Q: The target is a yippee-like protein from Salix: MGRVFLVELESAGGGYYRCRLCDTPLALADHLISDSFNCRKGKAYLFSKVVNISVGPPEERSMLSGMHTVEDILCCLCGQLLGWKYVSAHDKSQKYKEGKFVLERWRLSEVIAEHLNSDGHPGSSDGENP

The starting minibinder is: GEEEYYDIDEKLFRIFRSLFERNGGDRKKAFEEFLKNPEYFKEFKFIFEEVGEKEFEKLFERLEEIYKRRKASQ

Modelled complex:
């Protein structure tokens, strides 16, 4: 586990998601497009933006929604496979996915906004609830 | 054999299925009802803005294909 340059996440008040294995911050809740995607082993989340990842080579994959070119996503610190990035969709009706990221839910842990407000982390709220 | 990767929005599929079945299996009527219901449309408006109405309707064609495949596997 050497030095890794990690991008700091900034949020207007939402929580964020971390790699479950190493706690590396990956995505803001504010960038979650859909929490109802699926993957082979359960739920997956579609994000417009993720950080602190490495991508694998582009590969064509036959997906339930049609043929896509995707790249695997790995945590840049620990290497956990996290999901995939849509590089291109062969079907125009699926092009809304291009440039977006799927993270598999069981590979993440969530830090909620209420949990953050005690120490001023990005996304923390000064508005105490309750 | 290798299985296909799952990558659909299951909430959108459930909405499609409900509309499709109550419209007698008529995809066009299901899409028309979807567009008229702001609760359904609001959640998936981002798709509409990205691809437009014509391509969003073609998304319903894909959902019908998935529906038929899931029915055939029962």
């Amino acid at each position: 586990m050497g030095r890794v340059f990690l991008v700091e996440l900034e949020s207007a008040g939402g929580g964020y998601y971390r790699c479950r294995l190493c706690d590396t911050p990956l995505a803001l809740a504010d960038h979650l497009i859909s929490d109802s995607f699926n993957c082979r082993k359960g739920k997956a989340y579609l994000f417009s933006k993720v950080v602190n990842i490495s991508v694998g080579p582009p590969e064509e994959r036959s997906m339930l929604s049609g043929m896509h070119t995707v790249e695997d996503i790995l945590c840049c610190l620990c290497g956990q496979l996290l999901g995939w990035k849509y590089v291109s969709a062969h079907d125009k009706s699926q092009k809304y996915k291009e440039g977006k990221f799927v993270l598999e839910r069981w590979r993440l842990s969530e830090v909620i906004a209420e949990h953050l407000n005690s120490d001023g982390h990005p996304g923390s709220s000064d508005g105490e609830n309750p | 054999g290798e299985e296909e990767y799952y990558d659909i929005d299951e909430k959108l599929f459930r909405i499609f299925r409900s509309l499709f079945e109550r419209n007698g299996g008529d995809r066009k009527k299901a899409f028309e009802e979807f567009l008229k219901n702001p609760e359904y449309f609001k959640e998936f408006k981002f798709i509409f803005e990205e691809v437009g109405e014509k391509e969003f309707e073609k998304l319903f064609e894909r959902l019908e294909e998935i529906y038929k495949r899931r029915k055939a596997s029962q």

A: All structures and binding effects here are computed, and would need experiments to confirm them.

Q: The first step mutates the binder with p.Lys11Asn and p.Glu55Asp: keep or toss, binding-wise?

A: Toss; predicted binding worsens. In helix 1, Asn11 sits closer against target Ser36 than lysine does. In helix 4, Glu55 rests on target Lys92 and Ser93 and hydrogen-bonds to the latter's backbone, whereas Asp55 hardly reaches either. The shorter side chain may be responsible, but the mutations aren't separated.

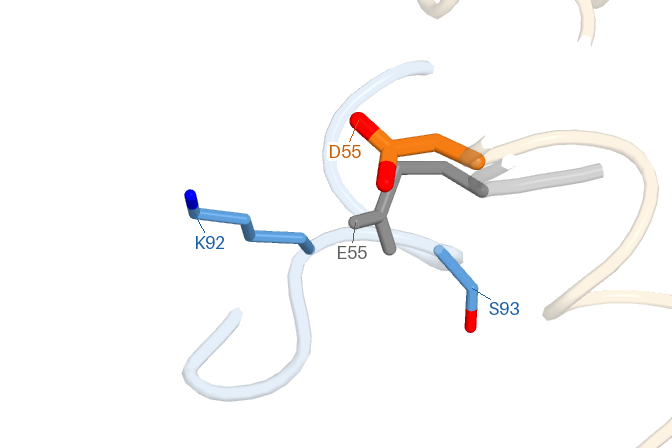
Binder p.Glu55Asp beside target Lys92 and Ser93, with the old side chain gray, the new one orange and target residues blue. Throughout, dashed lines are the polar contacts of just the one model drawn; the text goes by what most predictions agree on, which may be fewer bonds.

Q: Tell me whether p.Asp7Thr with p.Glu50Trp affects binding.

A: It seems to: predicted binding weakens greatly. The binder's loop residue Asp7 hydrogen-bonds to target Ser65 and Tyr86 and forms a salt bridge with Lys97, while Glu50 in helix 3 leans on target Tyr96. The variant cannot be placed reliably. Losing Asp7's charged network is a plausible cause, though bulky tryptophan could contribute.

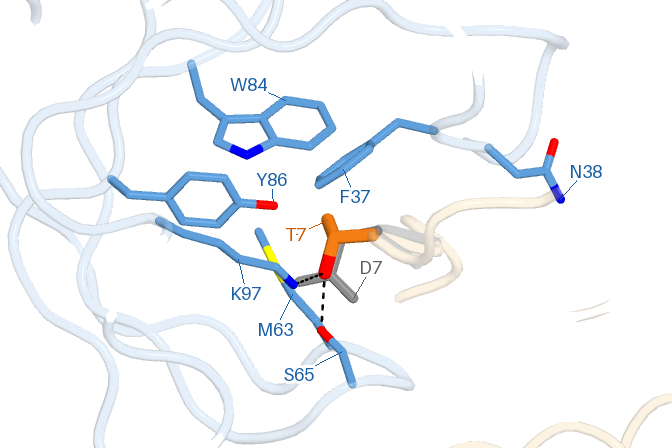
Binder p.Asp7Thr among target residues including Asn38, Ser65, Tyr86 and Lys97.

Q: Should the variant with p.Glu3Leu and p.Glu50Thr bind worse than the running best?

A: No, it should bind about the same. Leu3 gives up the binder loop's salt bridge to target Arg40, while Thr50 still lies against target Tyr96. Binder Asp9 also loses its hydrogen bond to target Ser36, so neither polar link looks essential here.

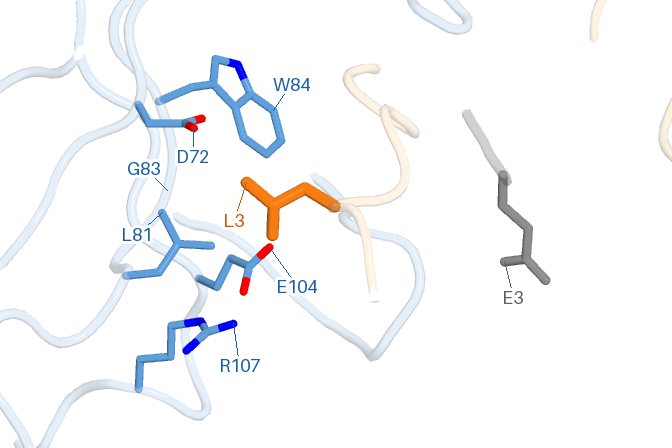
Binder p.Glu3Leu, with the old binder laid onto the new pose, and target residues including Asp72, Trp84 and Arg107.

Q: In what direction, if any, would p.Glu4Leu with p.Phe46Tyr move binding?

A: No direction; the prediction stays about level. In the loop, Leu4 settles against target Ser62 and Leu64, which glutamate only grazes. In helix 3, Tyr46 meets target Ile33 and Tyr96 just as phenylalanine does.

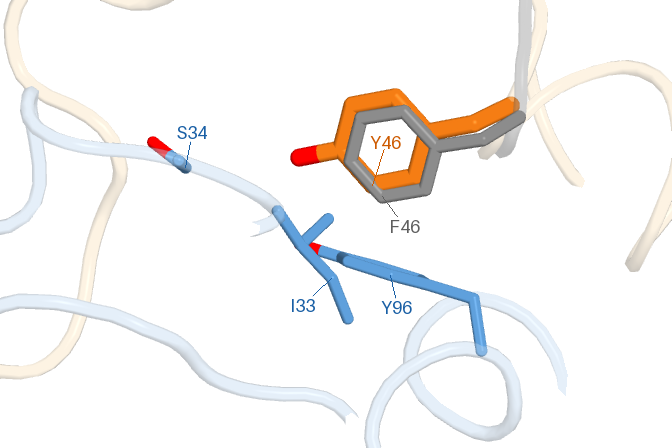
Binder p.Phe46Tyr beside target Ile33, Ser34 and Tyr96.

Q: Rate p.Ile8Asn: helps, hurts, or neutral?

A: Hurts, by prediction. Binder Ile8 nestles against target Leu64 and Ser65 while its backbone hydrogen-bonds to Asn38. Asn8 retains only the Leu64 contact. The branched hydrophobic side chain probably holds the loop where its backbone can pair with the target.

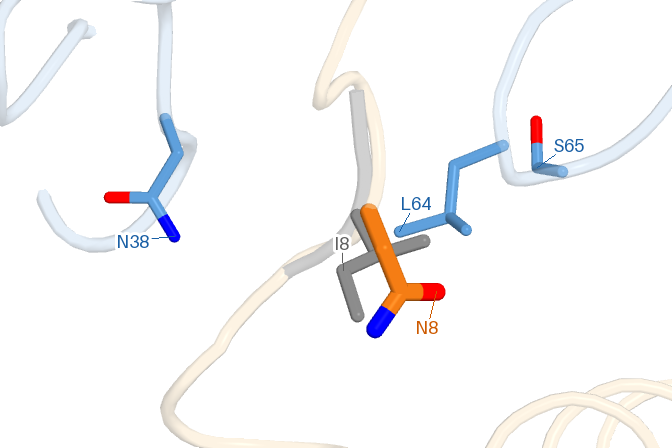
Binder p.Ile8Asn with target Asn38, Leu64 and Ser65.

Q: Tighter or looser binding after p.Arg62Ile?

A: Looser, as modelled. From helix 4, Arg62 reaches target Ser65 and hydrogen-bonds to its backbone. Ile62 touches target Gln94 instead, and its side chain cannot donate a hydrogen bond, which may explain the drop.

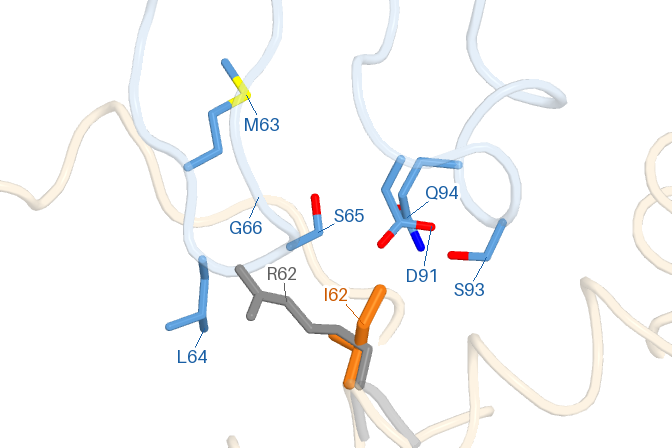
Binder p.Arg62Ile with target residues including Ser65, Asp91 and Gln94.

Q: Keep or toss p.Tyr6Asp?

A: Keep; predicted binding improves, making this the running best. The loop's Tyr6 lies against target Asn38 and Cys39, whereas Asp6 hydrogen-bonds to Asn38 and also contacts Leu64. A compact acceptor seems to suit that target amide. Elsewhere, binder Arg62 gains a salt bridge to target Asp91, though binder Asp7 loses its backbone bond to target Lys97.

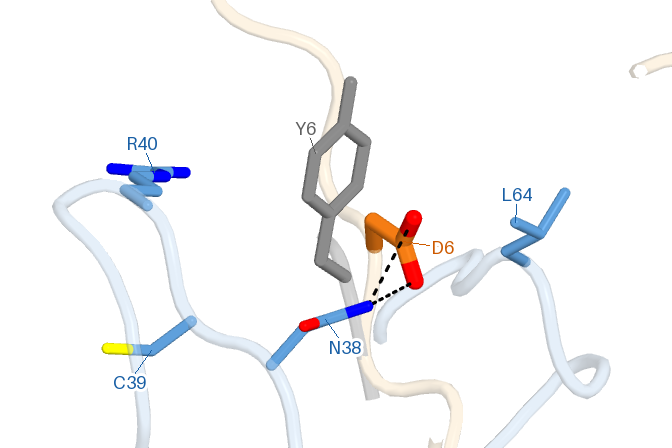
Binder p.Tyr6Asp with target Asn38, Cys39, Arg40 and Leu64.

Q: Tell me whether adding p.Phe46Tyr and p.Val51Ile affects binding.

A: It seems to: predicted binding improves, and both join the running best. Before this step, binder Phe46 has no consistent contact and Val51 only skims the target. Now Tyr46 meets target Ile33 and Tyr96, and the larger Ile51 meets Ser93, Lys95 and Tyr96. Fuller packing by helix 3 probably helps. Neither mutation earns sole credit, since the earlier neutral result with Tyr46 involves a different background and partner mutation.

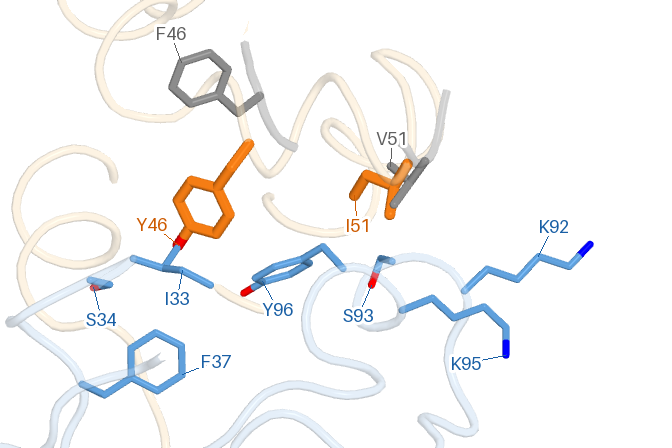
Binder p.Val51Ile and p.Phe46Tyr with target residues including Ile33, Ser93, Lys95 and Tyr96.

Q: For deciding what to keep, should p.Glu3Tyr with p.Glu55Gly bind worse than the running best?

A: Yes, it is expected to bind far worse. Tyr3 forfeits the salt bridge to target Arg40, and Gly55 loses the contact with target Lys92 and the bond to Ser93. Binder Asp6 also loses its bond to target Asn38. Glycine may additionally destabilize helix 4, but either mutation could matter.

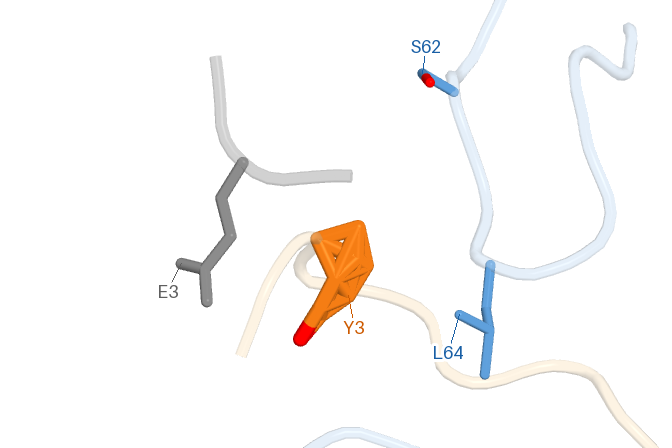
Binder p.Glu3Tyr near target Ser62 and Leu64, with the old binder laid onto the new pose.

Q: Which way, if any, would p.Asp6Glu with p.Arg62Met move binding?

A: Downward, in the prediction. Binder Glu6 touches target Arg40 and Leu64 but no longer bonds to Asn38. Binder Met62 stays against target Ser65, without arginine's hydrogen bond there or its salt bridge to Asp91. Touch alone apparently cannot replace those polar links.

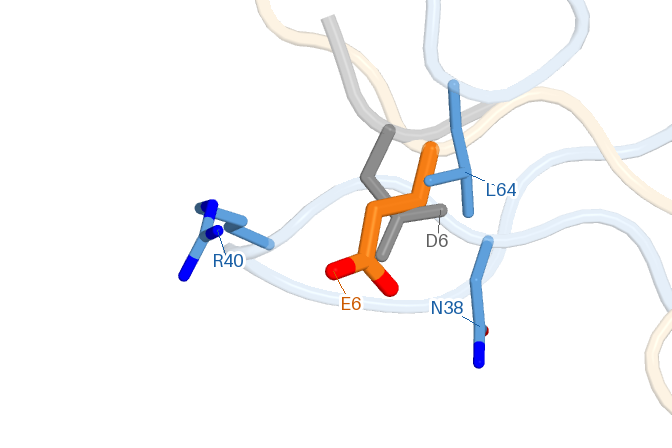
Binder p.Asp6Glu with target Asn38, Arg40 and Leu64.

Q: Rate p.Leu59Phe with p.Arg62Met: helps, hurts, or neutral?

A: Hurts, as computed. In helix 4, Phe59 presses on target Gln94 and Tyr96, which leucine only brushes. However, Met62 again lacks arginine's polar links, binder Ile51 leaves target Tyr96, and binder Glu55 loses its bond to target Ser93. The new ring may crowd its neighbours.

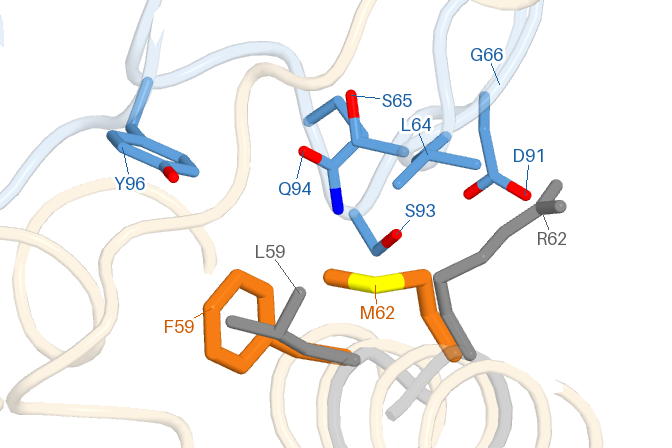
Binder p.Arg62Met and p.Leu59Phe with target residues including Ser65, Asp91, Gln94 and Tyr96.

Q: Tighter or looser after p.Asp6Tyr?

A: Much looser, by prediction. The restored tyrosine touches target Asn38 and Leu64 but lacks the hydrogen bond to Asn38, and binder Asp9 loses its bond to target Ser36. This reversal supports the idea that position 6 needs a well-placed acceptor more than bulk.

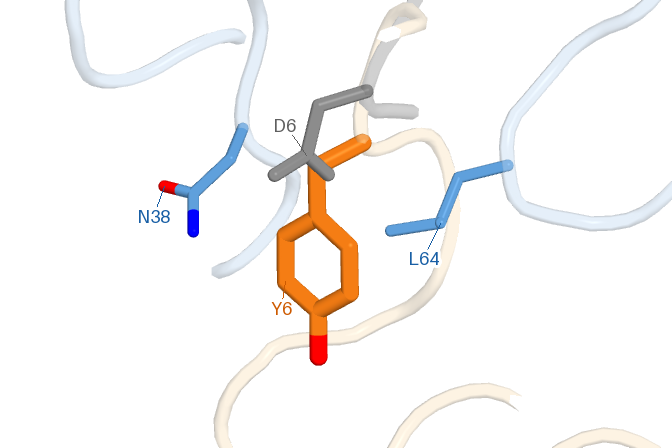
Binder p.Asp6Tyr beside target Asn38 and Leu64.

Q: And p.Asp9His: keep or toss?

A: Toss; predicted binding worsens sharply. The loop's Asp9 hydrogen-bonds to target Ser34 and Ser36 and lies against Phe37. A small carboxylate plausibly fits those serines better than a ring, but the variant's placement is too uncertain to describe histidine's contacts.

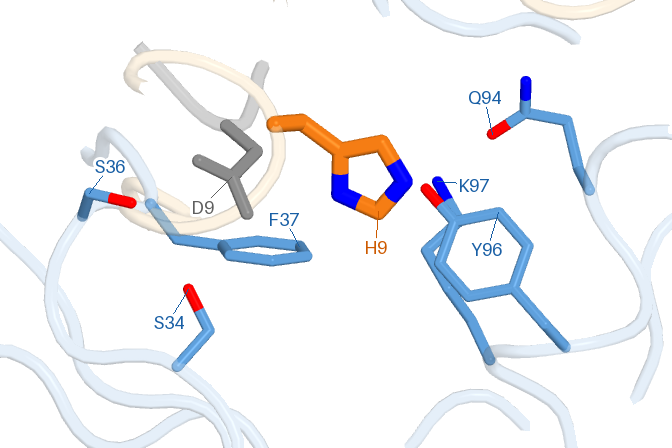
Binder p.Asp9His, laid onto the earlier design's pose, with target residues including Ser34, Ser36 and Phe37.

Q: Tell me whether p.Tyr5Trp with p.Leu59Ile affects binding.

A: It doesn't appear to in the prediction. Binder Trp5 preserves tyrosine's backbone bonds to target Ser62 and Leu64 and its contacts with Arg61 and Met63, adding Arg40 and Trp84. Binder Ile59 settles on target Ser93 and Tyr96. The contacts don't explain why this brings no gain, and neither mutation is carried forward.

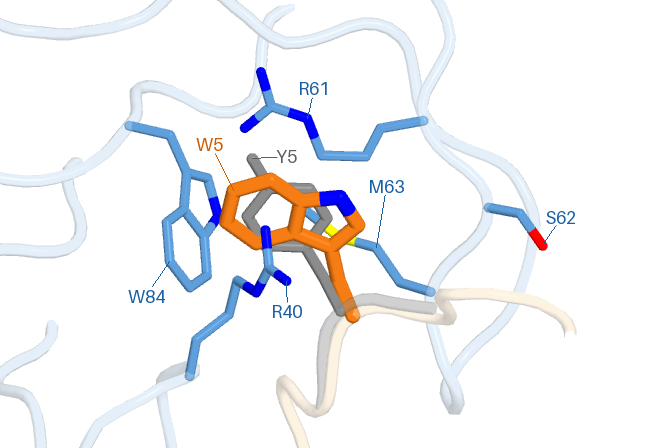
Binder p.Tyr5Trp with target residues including Arg40, Arg61, Met63 and Trp84.

Q: Should p.Asp6Glu alone bind worse than the running best?

A: Yes, it should bind worse. Glu6 keeps contact with target Leu64 but loses Asn38, and binder Ile8 loses its backbone pairing with that same asparagine. With the charge unchanged, the extra methylene probably spoils the loop's fit.

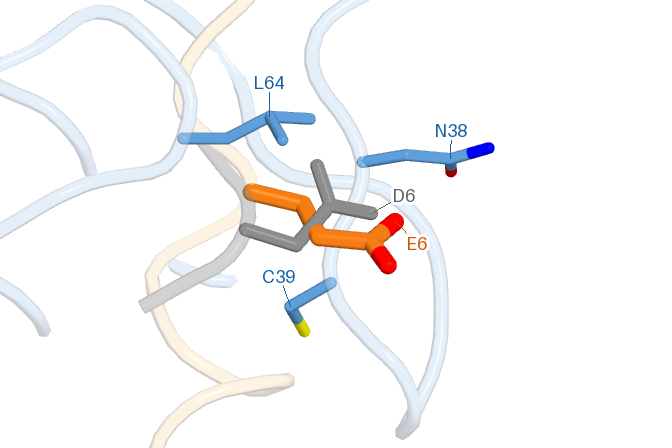
Binder p.Asp6Glu with target Asn38, Cys39 and Leu64.

Q: In what direction, if any, would p.Glu3Tyr with p.Leu59Phe move binding?

A: Steeply downward, as modelled. Tyr3 loses the salt bridge to target Arg40 and finds no lasting partner. Phe59 meets target Tyr96, but binder Glu55 again loses its bond to target Ser93. Since Leu3 is tolerated in an earlier pair, the missing salt bridge alone is an unconvincing explanation.

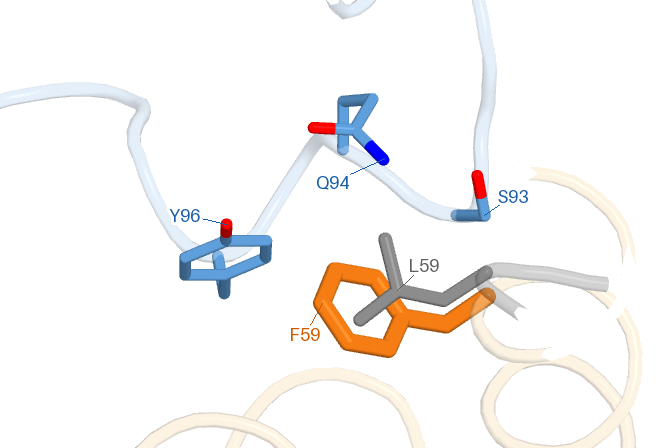
Binder p.Leu59Phe with target Ser93, Gln94 and Tyr96.

Q: Which design is best overall?

A: The one carrying p.Tyr6Asp, p.Phe46Tyr and p.Val51Ile. It has a confidently modelled interface and is predicted to bind far better than the start. Its sequence is: GEEEYDDIDEKLFRIFRSLFERNGGDRKKAFEEFLKNPEYFKEFKYIFEEIGEKEFEKLFERLEEIYKRRKASQ

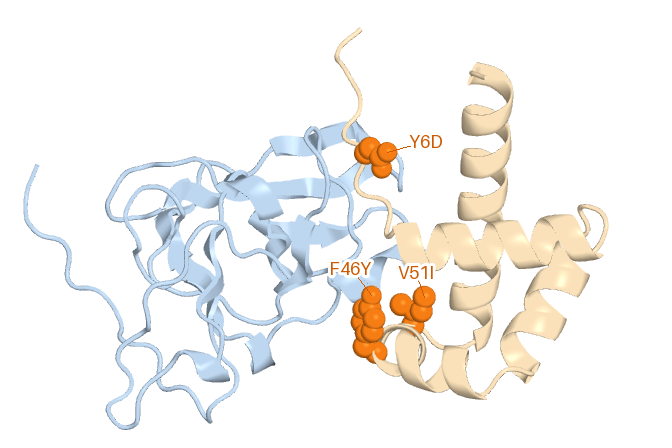
The final complex, with the target pale blue, the binder pale orange and the side chains changed by p.Tyr6Asp, p.Phe46Tyr and p.Val51Ile as orange spheres.

Q: What does this target want from a binder?

A: The predictions favor a closely fitted loop at binder positions 5 to 9. An aromatic residue at 5 and hydrophobic Ile8 lie along the target stretch from Arg61 to Ser65. Short acids supply polar links: Asp6 to target Asn38, Asp7 to target Ser65, Tyr86 and Lys97, and Asp9 to target Ser34 and Ser36.

On the binder's helices, they favor Tyr46 and Ile51 together around target Tyr96, Glu55 reaching target Ser93, and Arg62 linking target Ser65 and Asp91.

They disfavor glutamate or tyrosine at binder position 6, asparagine at 8, histidine at 9 and isoleucine at 62. Tyr3, Thr7, Phe59, Met62 and shorter residues at 55 also look unfavorable, though only paired mutations support that. Above all, the predictions favor adding packing only where the loop's fit and Arg62's polar links survive.